Engineer: The target is a bacterial ASCH domain-containing protein: MDSKAKNYLERYLATLPQNVREQYRQFDAYHFCADKENADICAELVVKGEKKATAGLVWSYEAEAEPLPEICKLTVITDWNKTPQCIIETTAVEIKSFKDVDSAFALEEGEGDKTLDSWRSEHWKFFSAECEELNKEPSEEMPVVLERFKVVYLGV

The starting nanobody, numbered sequentially along its chain, is: EVQLVESGGGLVQAGGSLRLSCAASGFTISDEDMGWYRQAPGKQRVVVASISSSGETLYSNSVKGRFTISRDNAKNTVYLQMNSLKPEDTAVYYCAKKKIIGSGPRRVAPDYWGQGTQVTVSS

Structure prediction before any mutation:
């Protein structure tokens, strides 16, 4: 976690009673997406409360030995330039095959026109690019982790 | 130009130790996520250890408790201390600089590699 994100996280944690603060165990900081335009759009959607979920390829976590997100994970969401925009708290985590992601999740993820067809088209492209980097074949059965979250901090 | 140069590999007896070094140029290692990967003969290159720009470390289960990743920002160098080496640790070890690759939760993957350094652990 870079120093701007770390300082932003500490500002939020300082607003909490110590016993509440101590319950959090998993922390992260990132922007969404692999390009500036989409990263900035997605951060804005989260700040506005329109984006309430995200999906990741389980194989990408495995390739880096990174633990999957857990409920109560705190994440500093940044724009492309690593400037903090808000903090989210993970409220639900679910693993599904790509083919089994449903329209309710697409609506909650809140990107594009929020339809399942659009979600499948865009995420197939995105996860296929990740698969190529991992030397894996994309498939309808590829495991995706579905993370739902709420904004807990918009502060200055 | 980004360059990563690994050194410190060699032949060692099982139970022994080695320290690998990765000298970086063309970027500041404290700004980036860095990692050590290894490739055994006939196998895919797999992660061993990583260190984030904020200094957070992750280890594969096969090396956890035996290997330590660290960095010296003044020397722009990443290290891998390998203790209690086993024959199954025999591989070419690669240092990597990582890039962000995801539209879900942020994911990182290697985008620049060193040339690799051979580690051979004899029984």
């Amino acid at each position: 976690m870079d120093s701007k994100a770390k300082n932003y996280l500490e500002r939020y944690l300082a607003t909490l009673p110590q016993n509440v603060r101590e319950q959090y165990r998993q922390f992260d900081a990132y922007h969404f997406c692999a390009d500036k335009e989409n990263a900035d759009i997605c951060a804005e959607l989260v700040v506005k409360g329109e984006k309430k979920a995200t999906a990741g390829l389980v194989w990408s976590y495995e390739a880096e030995a990174e633990p999957l997100p857990e409920i109560c994970k705190l994440t500093v969401i940044t724009d492309w330039n690593k400037t903090p925009q808000c903090i989210i708290e993970t409220t639900a985590v679910e693993i599904k095959s790509f083919k089994d992601v449903d329209s309710a999740f697409a609506l909650e993820e809140g990107e594009g026109d929020k339809t399942l067809d659009s979600w499948r088209s865009e995420h197939w492209k995105f996860f296929s690019a990740e698969c190529e980097e991992l030397n894996k074949e994309p498939s309808e059965e590829m495991p995706v982790v579905l993370e739902r979250f709420k904004v807990v901090y918009l502060g200055v | 130009e980004v360059q990563l140069v690994e050194s410190g590999g060699g032949l060692v007896q099982a139970g022994g130790s080695l320290r690998l070094s990765c000298a970086a140029s063309g970027f500041t290692i404290s700004d980036e996520d860095m990692g050590w990967y290894r490739q055994a003969p006939g196998k895919q290159r797999v992660v061993v250890a990583s260190i984030s720009s904020s200094g957070e470390t992750l280890y594969s289960n096969s090396v956890k408790g035996r290997f330590t990743i660290s960095r010296d920002n003044a020397k722009n160098t990443v290290y891998l201390q390998m203790n209690s080496l086993k024959p199954e640790d025999t591989a070419v070890y690669y240092c990597a600089k990582k890039k962000i690759i995801g539209s879900g939760p942020r994911r990182v993957a290697p985008d620049y590699w060193g040339q690799g350094t051979q580690v051979t652990v004899s029984s």

Analyst: All structures here are modeled, so every effect on binding is a prediction rather than a measurement.

Engineer: Should the binder's Pro110Val mutant be considered a downgrade from the start?

Analyst: Yes, a predicted downgrade. Pro110, in CDR3, only grazes target Glu64. The mutant cannot be placed reliably on the target, so contacts offer no explanation, though proline's rigidity may help shape the loop.

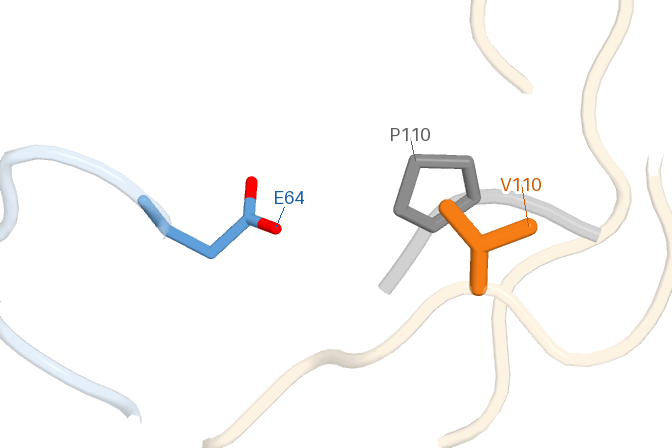
Pro110Val near target Glu64, with the old side chain gray, the new one orange and target residues blue. Only one of the repeated predictions is pictured each time, with dashes for its possible hydrogen bonds; some don't hold up in repeat predictions, and the text doesn't count them.

Engineer: Compared with the start, does Tyr59Ile+Pro105Trp have improved binding?

Analyst: No, modeled binding is on a par, so neither mutation is kept. In CDR2, position 59 loses its faint touch on target Ala65. In CDR3, Pro105 rests against target Tyr61, whereas tryptophan skims target residues 30–32 and 54–56 without settling firmly.

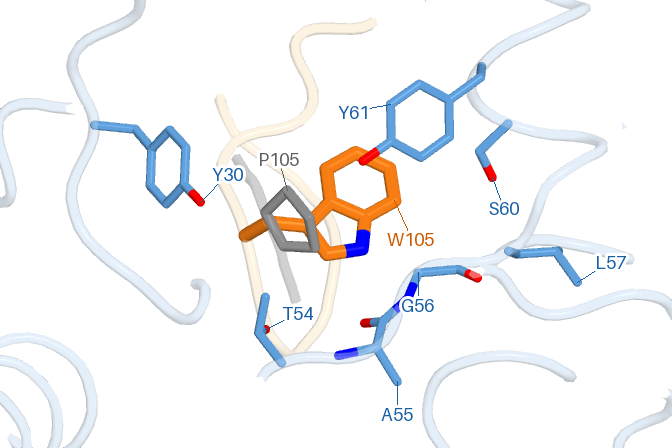
Pro105Trp with target Tyr30, Thr54, Ala55, Gly56 and Tyr61.

Engineer: Does Ile100His+Gly102Phe improve affinity?

Analyst: No, predicted affinity drops. Within CDR3, Ile100 has no consistent partner and Gly102 just brushes target Cys33. The mutant's pose is uncertain, and neither mutation can be blamed alone.

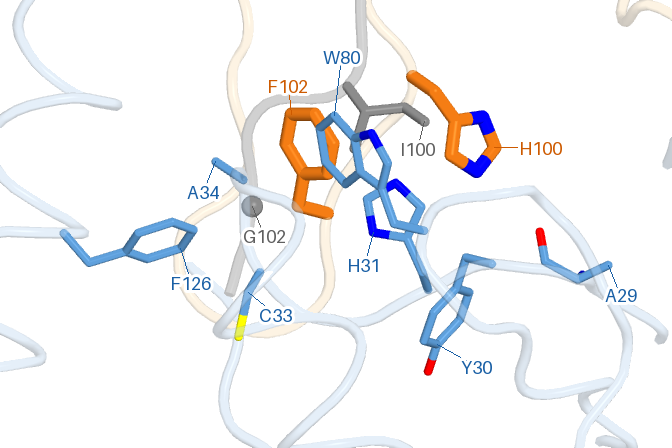
Ile100His+Gly102Phe laid onto the earlier pose, near target Tyr30, Cys33 and Phe126.

Engineer: Is binding diminished in Ser53Ile+Arg107Phe?

Analyst: Yes, diminished in the model. Ser53 in CDR2 lightly touches target Met1, and Arg107 in CDR3 lies against target Ser60. Both polar side chains become hydrophobic, but without a dependable mutant pose the cause stays open.

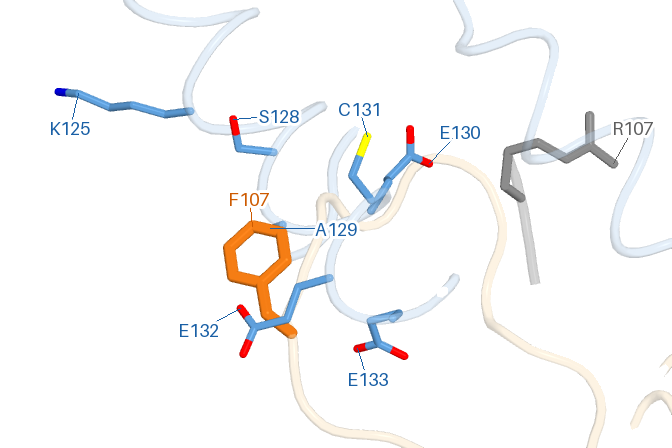
Arg107Phe laid onto the earlier pose, near target Glu130, Glu132 and Glu133.

Engineer: Would Tyr59Val bind more weakly than the start, or more strongly?

Analyst: More strongly, by prediction, and it becomes the current lead. The binder's tyrosine hardly reaches target Ala65, and valine makes no lasting contact, so contacts don't explain the gain. An indirect effect on CDR2 is possible. The similar isoleucine gave no gain, but it was paired with Pro105Trp.

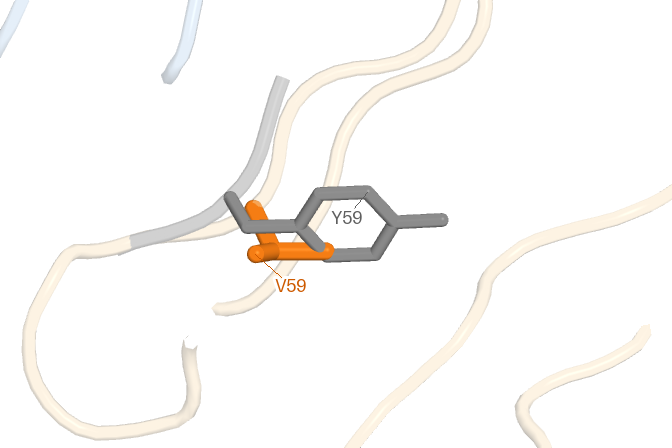
Tyr59Val, with the old binder laid onto the new pose and no target residue close enough to draw.

Engineer: Does Glu56Tyr represent an improvement?

Analyst: No, computed binding is neither better nor worse, so Glu56 stays. This CDR2 glutamate hydrogen-bonds to target Gln26 and leans on Pro67, but sits near the target's like-charged Glu70. Tyrosine keeps the Pro67 contact while shedding both the bond and the repulsion, which may cancel out.

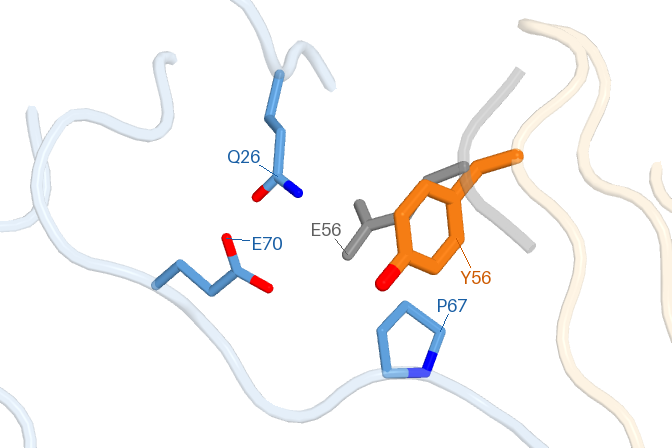
Glu56Tyr with target Gln26, Pro67 and Glu70.

Engineer: Is Gly104Phe+Val108His a downgrade from the current lead?

Analyst: Yes, a predicted downgrade. In CDR3, Gly104 skims target Phe32, Thr54 and Ala55, while phenylalanine presses against target Ala55, His123 and Phe126. Position 108 trades packing against target Glu64 and Glu66 for a hydrogen bond to Glu66. The new contacts may not repay the added bulk or lost packing, but the two mutations cannot be separated.

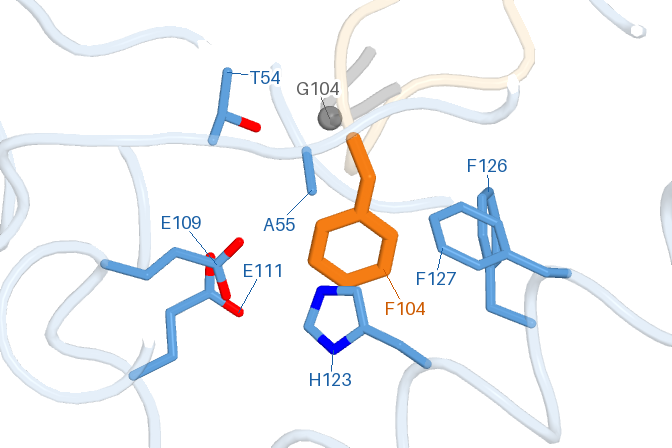
Gly104Phe with target Thr54, Ala55, His123 and Phe126.

Engineer: Does Asp31Leu bind better than the current lead?

Analyst: No, modeled binding declines. Asp31 in CDR1 forms a salt bridge with target Lys6. Leucine preserves the backbone hydrogen bond to target Met1 and still touches Lys6, but it cannot pair with the charge, which probably explains the loss.

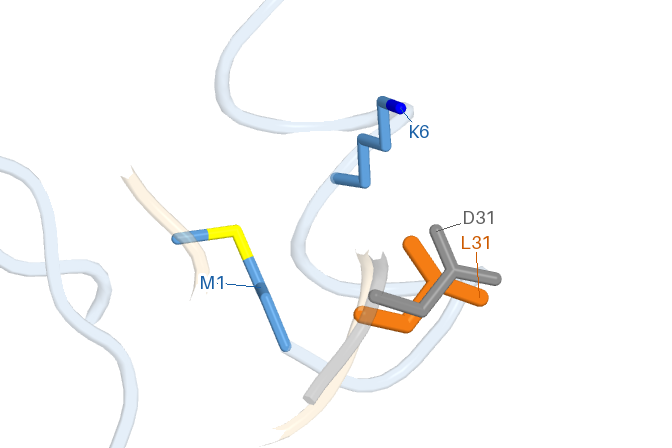
Asp31Leu with target Met1 and Lys6.

Engineer: Does Leu58Gly improve affinity?

Analyst: Yes, predicted affinity improves, and it joins Tyr59Val in the current lead. Leu58 in CDR2 sits against target Ala65 and Glu66, whereas glycine only grazes Ala65. Meanwhile, binder Ser54 gains packing against target Phe27 and a hydrogen bond to its backbone, and binder Pro105 meets target Ala55. Removing bulk may let the loops seat better.

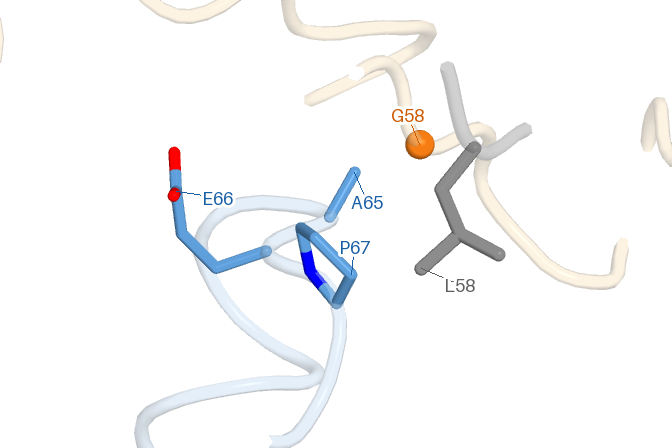
Leu58Gly with target Ala65, Glu66 and Pro67.

Engineer: Is binding diminished in Arg106Gly?

Analyst: Yes, the model has it diminished. Arg106 in CDR3 lies against target Asp28 and Tyr30 and forms salt bridges with Asp28 and Glu66. Glycine merely brushes target Ser60, Tyr61 and Glu66, and binder Pro105 loses its packing against target Ala55 and Gly56. This acidic patch seems to need a long, positive side chain.

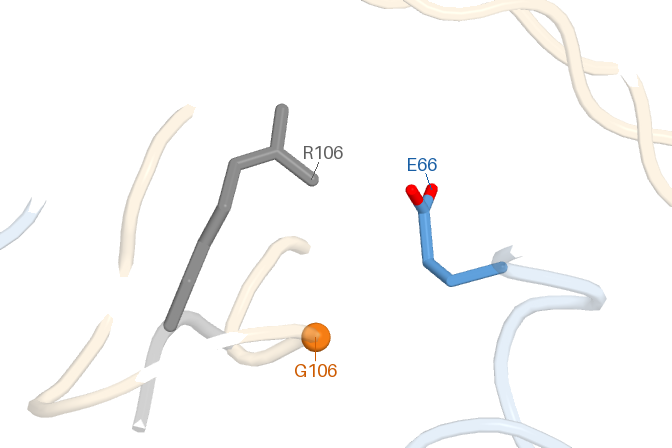
Arg106Gly near target Glu66, with the old binder laid onto the new pose.

Engineer: Would Gly102Met bind more weakly than the current lead, or more strongly?

Analyst: Far more weakly, by prediction. Gly102 in CDR3 lightly touches target His31, Phe32 and Cys33. Methionine reaches target Phe126 instead, while binder Ser54 loses its bond to target Phe27 and binder Asp33 nears the like-charged target Glu66. A side chain here may shift the whole binder.

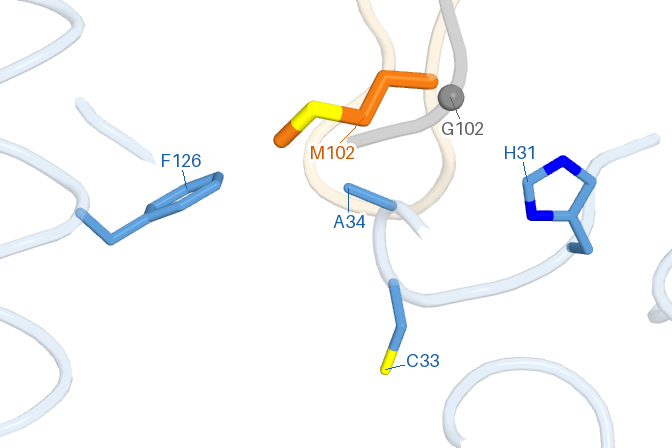
Gly102Met with target His31, Cys33, Ala34 and Phe126.

Engineer: Does Gly102Asn+Arg107Asn represent an improvement?

Analyst: No, a predicted regression. Binder Asn102 settles against target Ala34 and Phe126. In the current lead, Arg107 forms salt bridges with target Glu130 and Glu133, which the shorter, neutral asparagine scarcely reaches. Either mutation could be costly.

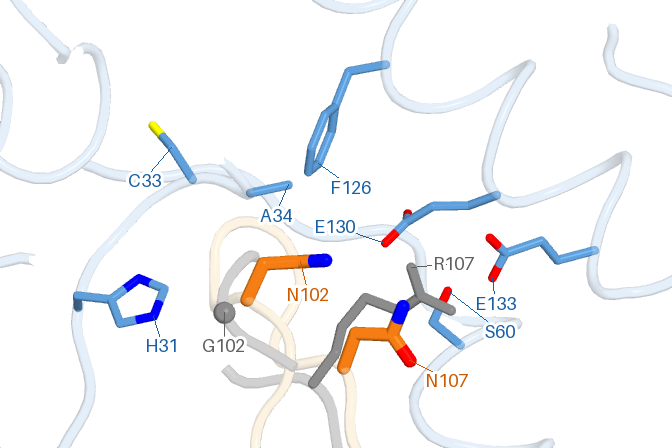
Gly102Asn+Arg107Asn with target Ala34, Phe126, Glu130 and Glu133.

Engineer: Should Gly102Leu be considered a downgrade?

Analyst: Yes, a downgrade in the model. Leucine replaces glycine's light contacts with packing against target Ala34 and Phe126. Binder Arg107 stops packing against target Glu130, and binder Ser50 moves its hydrogen bond from the backbone of target Ala65 to Glu66. Every mutant with a side chain at 102 fares worse, suggesting that the loop needs glycine's small size or flexibility.

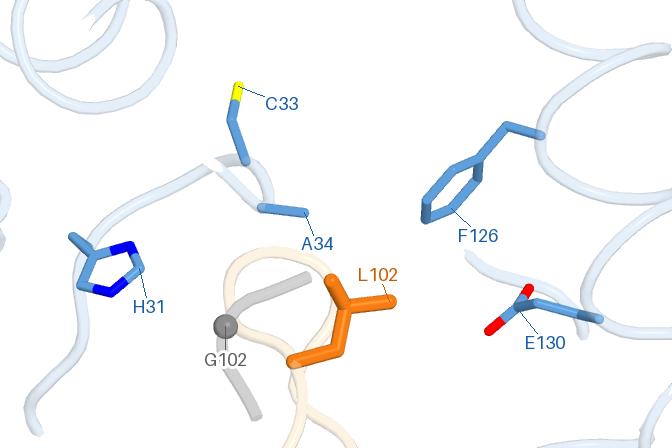
Gly102Leu with target Cys33, Ala34, Phe126 and Glu130.

Engineer: Compared with the current lead, does Ile29Phe+Ala109Lys have improved binding?

Analyst: Yes, computed binding improves, and both mutations are kept. Position 29 in CDR1 has no consistent target contact before or after. Ala109 in CDR3 has none either, but lysine forms a salt bridge with target Glu133. Elsewhere, binder Asp31 gains packing against target Met1 and Asp2, while binder Lys98 loses its salt bridge with target Glu64. The new charge pair is a plausible cause, though no mutant isolates it.

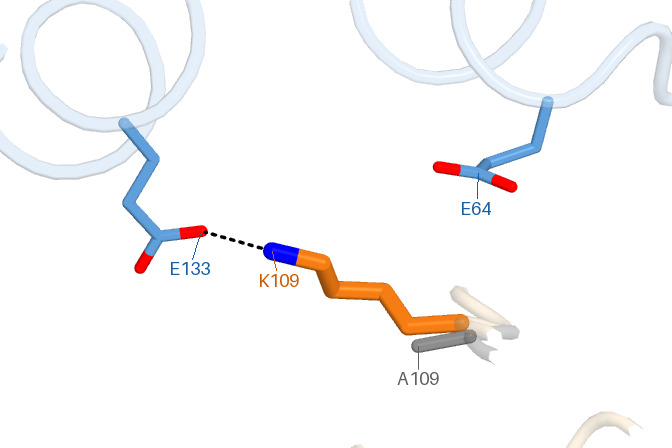
Ala109Lys with target Glu64 and Glu133.

Engineer: Does Arg106Gly improve affinity in this new background?

Analyst: No, predicted affinity drops again. The salt bridges to target Asp28 and Glu66 and the packing against Tyr30 give way to glancing contacts with target Tyr61 and Glu66. Binder Ser103 also loses its hydrogen bond to target Glu130. Lys109 apparently cannot stand in for this arginine.

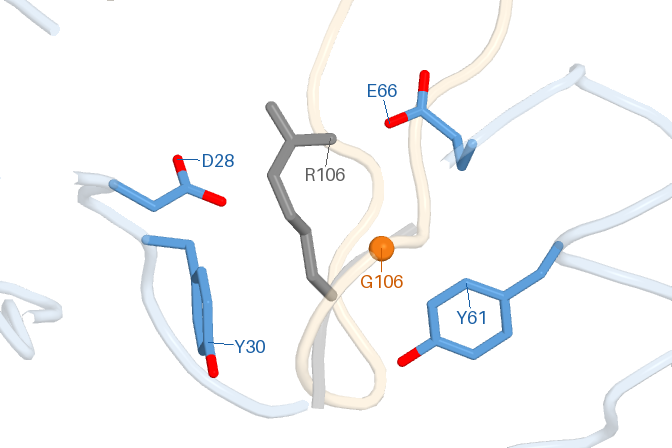
Arg106Gly with target Asp28, Tyr30, Tyr61 and Glu66.

Engineer: Which design ranks best overall?

Analyst: Ile29Phe+Leu58Gly+Tyr59Val+Ala109Lys, which has a confidently modeled interface and is predicted to bind far better than the start: EVQLVESGGGLVQAGGSLRLSCAASGFTFSDEDMGWYRQAPGKQRVVVASISSSGETGVSNSVKGRFTISRDNAKNTVYLQMNSLKPEDTAVYYCAKKKIIGSGPRRVKPDYWGQGTQVTVSS

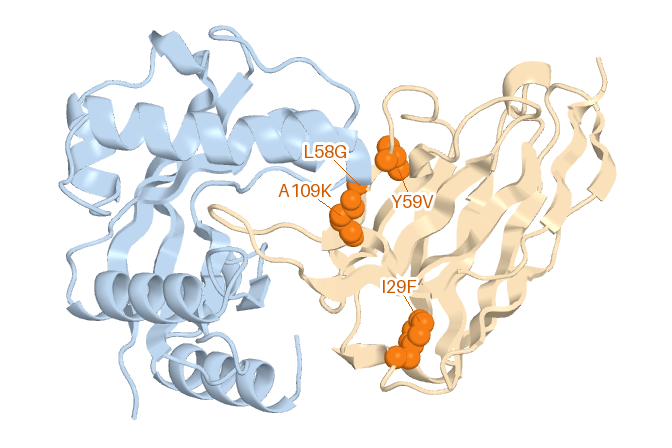
The final complex, with the target pale blue, the binder pale orange and side chains that differ from the start as orange spheres.

Engineer: What does this target want from a binder?

Analyst: The predictions favor long, positive CDR3 side chains facing its acidic surface: Arg106 at target Asp28 and Glu66, Arg107 at target Glu130 and Glu133, Lys109 at target Glu133, and Lys98 at target Glu66. Of these, Arg106 has the most direct support. In CDR1 the charges reverse, with binder Asp31 pairing with target Lys6.

Around those pairs, binder Pro105 nestles against target Tyr30 and residues 54–56. Framework Tyr37 hydrogen-bonds to target Glu64, and framework Val47 covers target residues 63–65.

The predictions also favor glycine at binder positions 58 and 102, and valine at 59. They argue against removing the charge at 31 or 106, and against adding bulk at 102 and possibly 104, even when that bulk makes new contacts.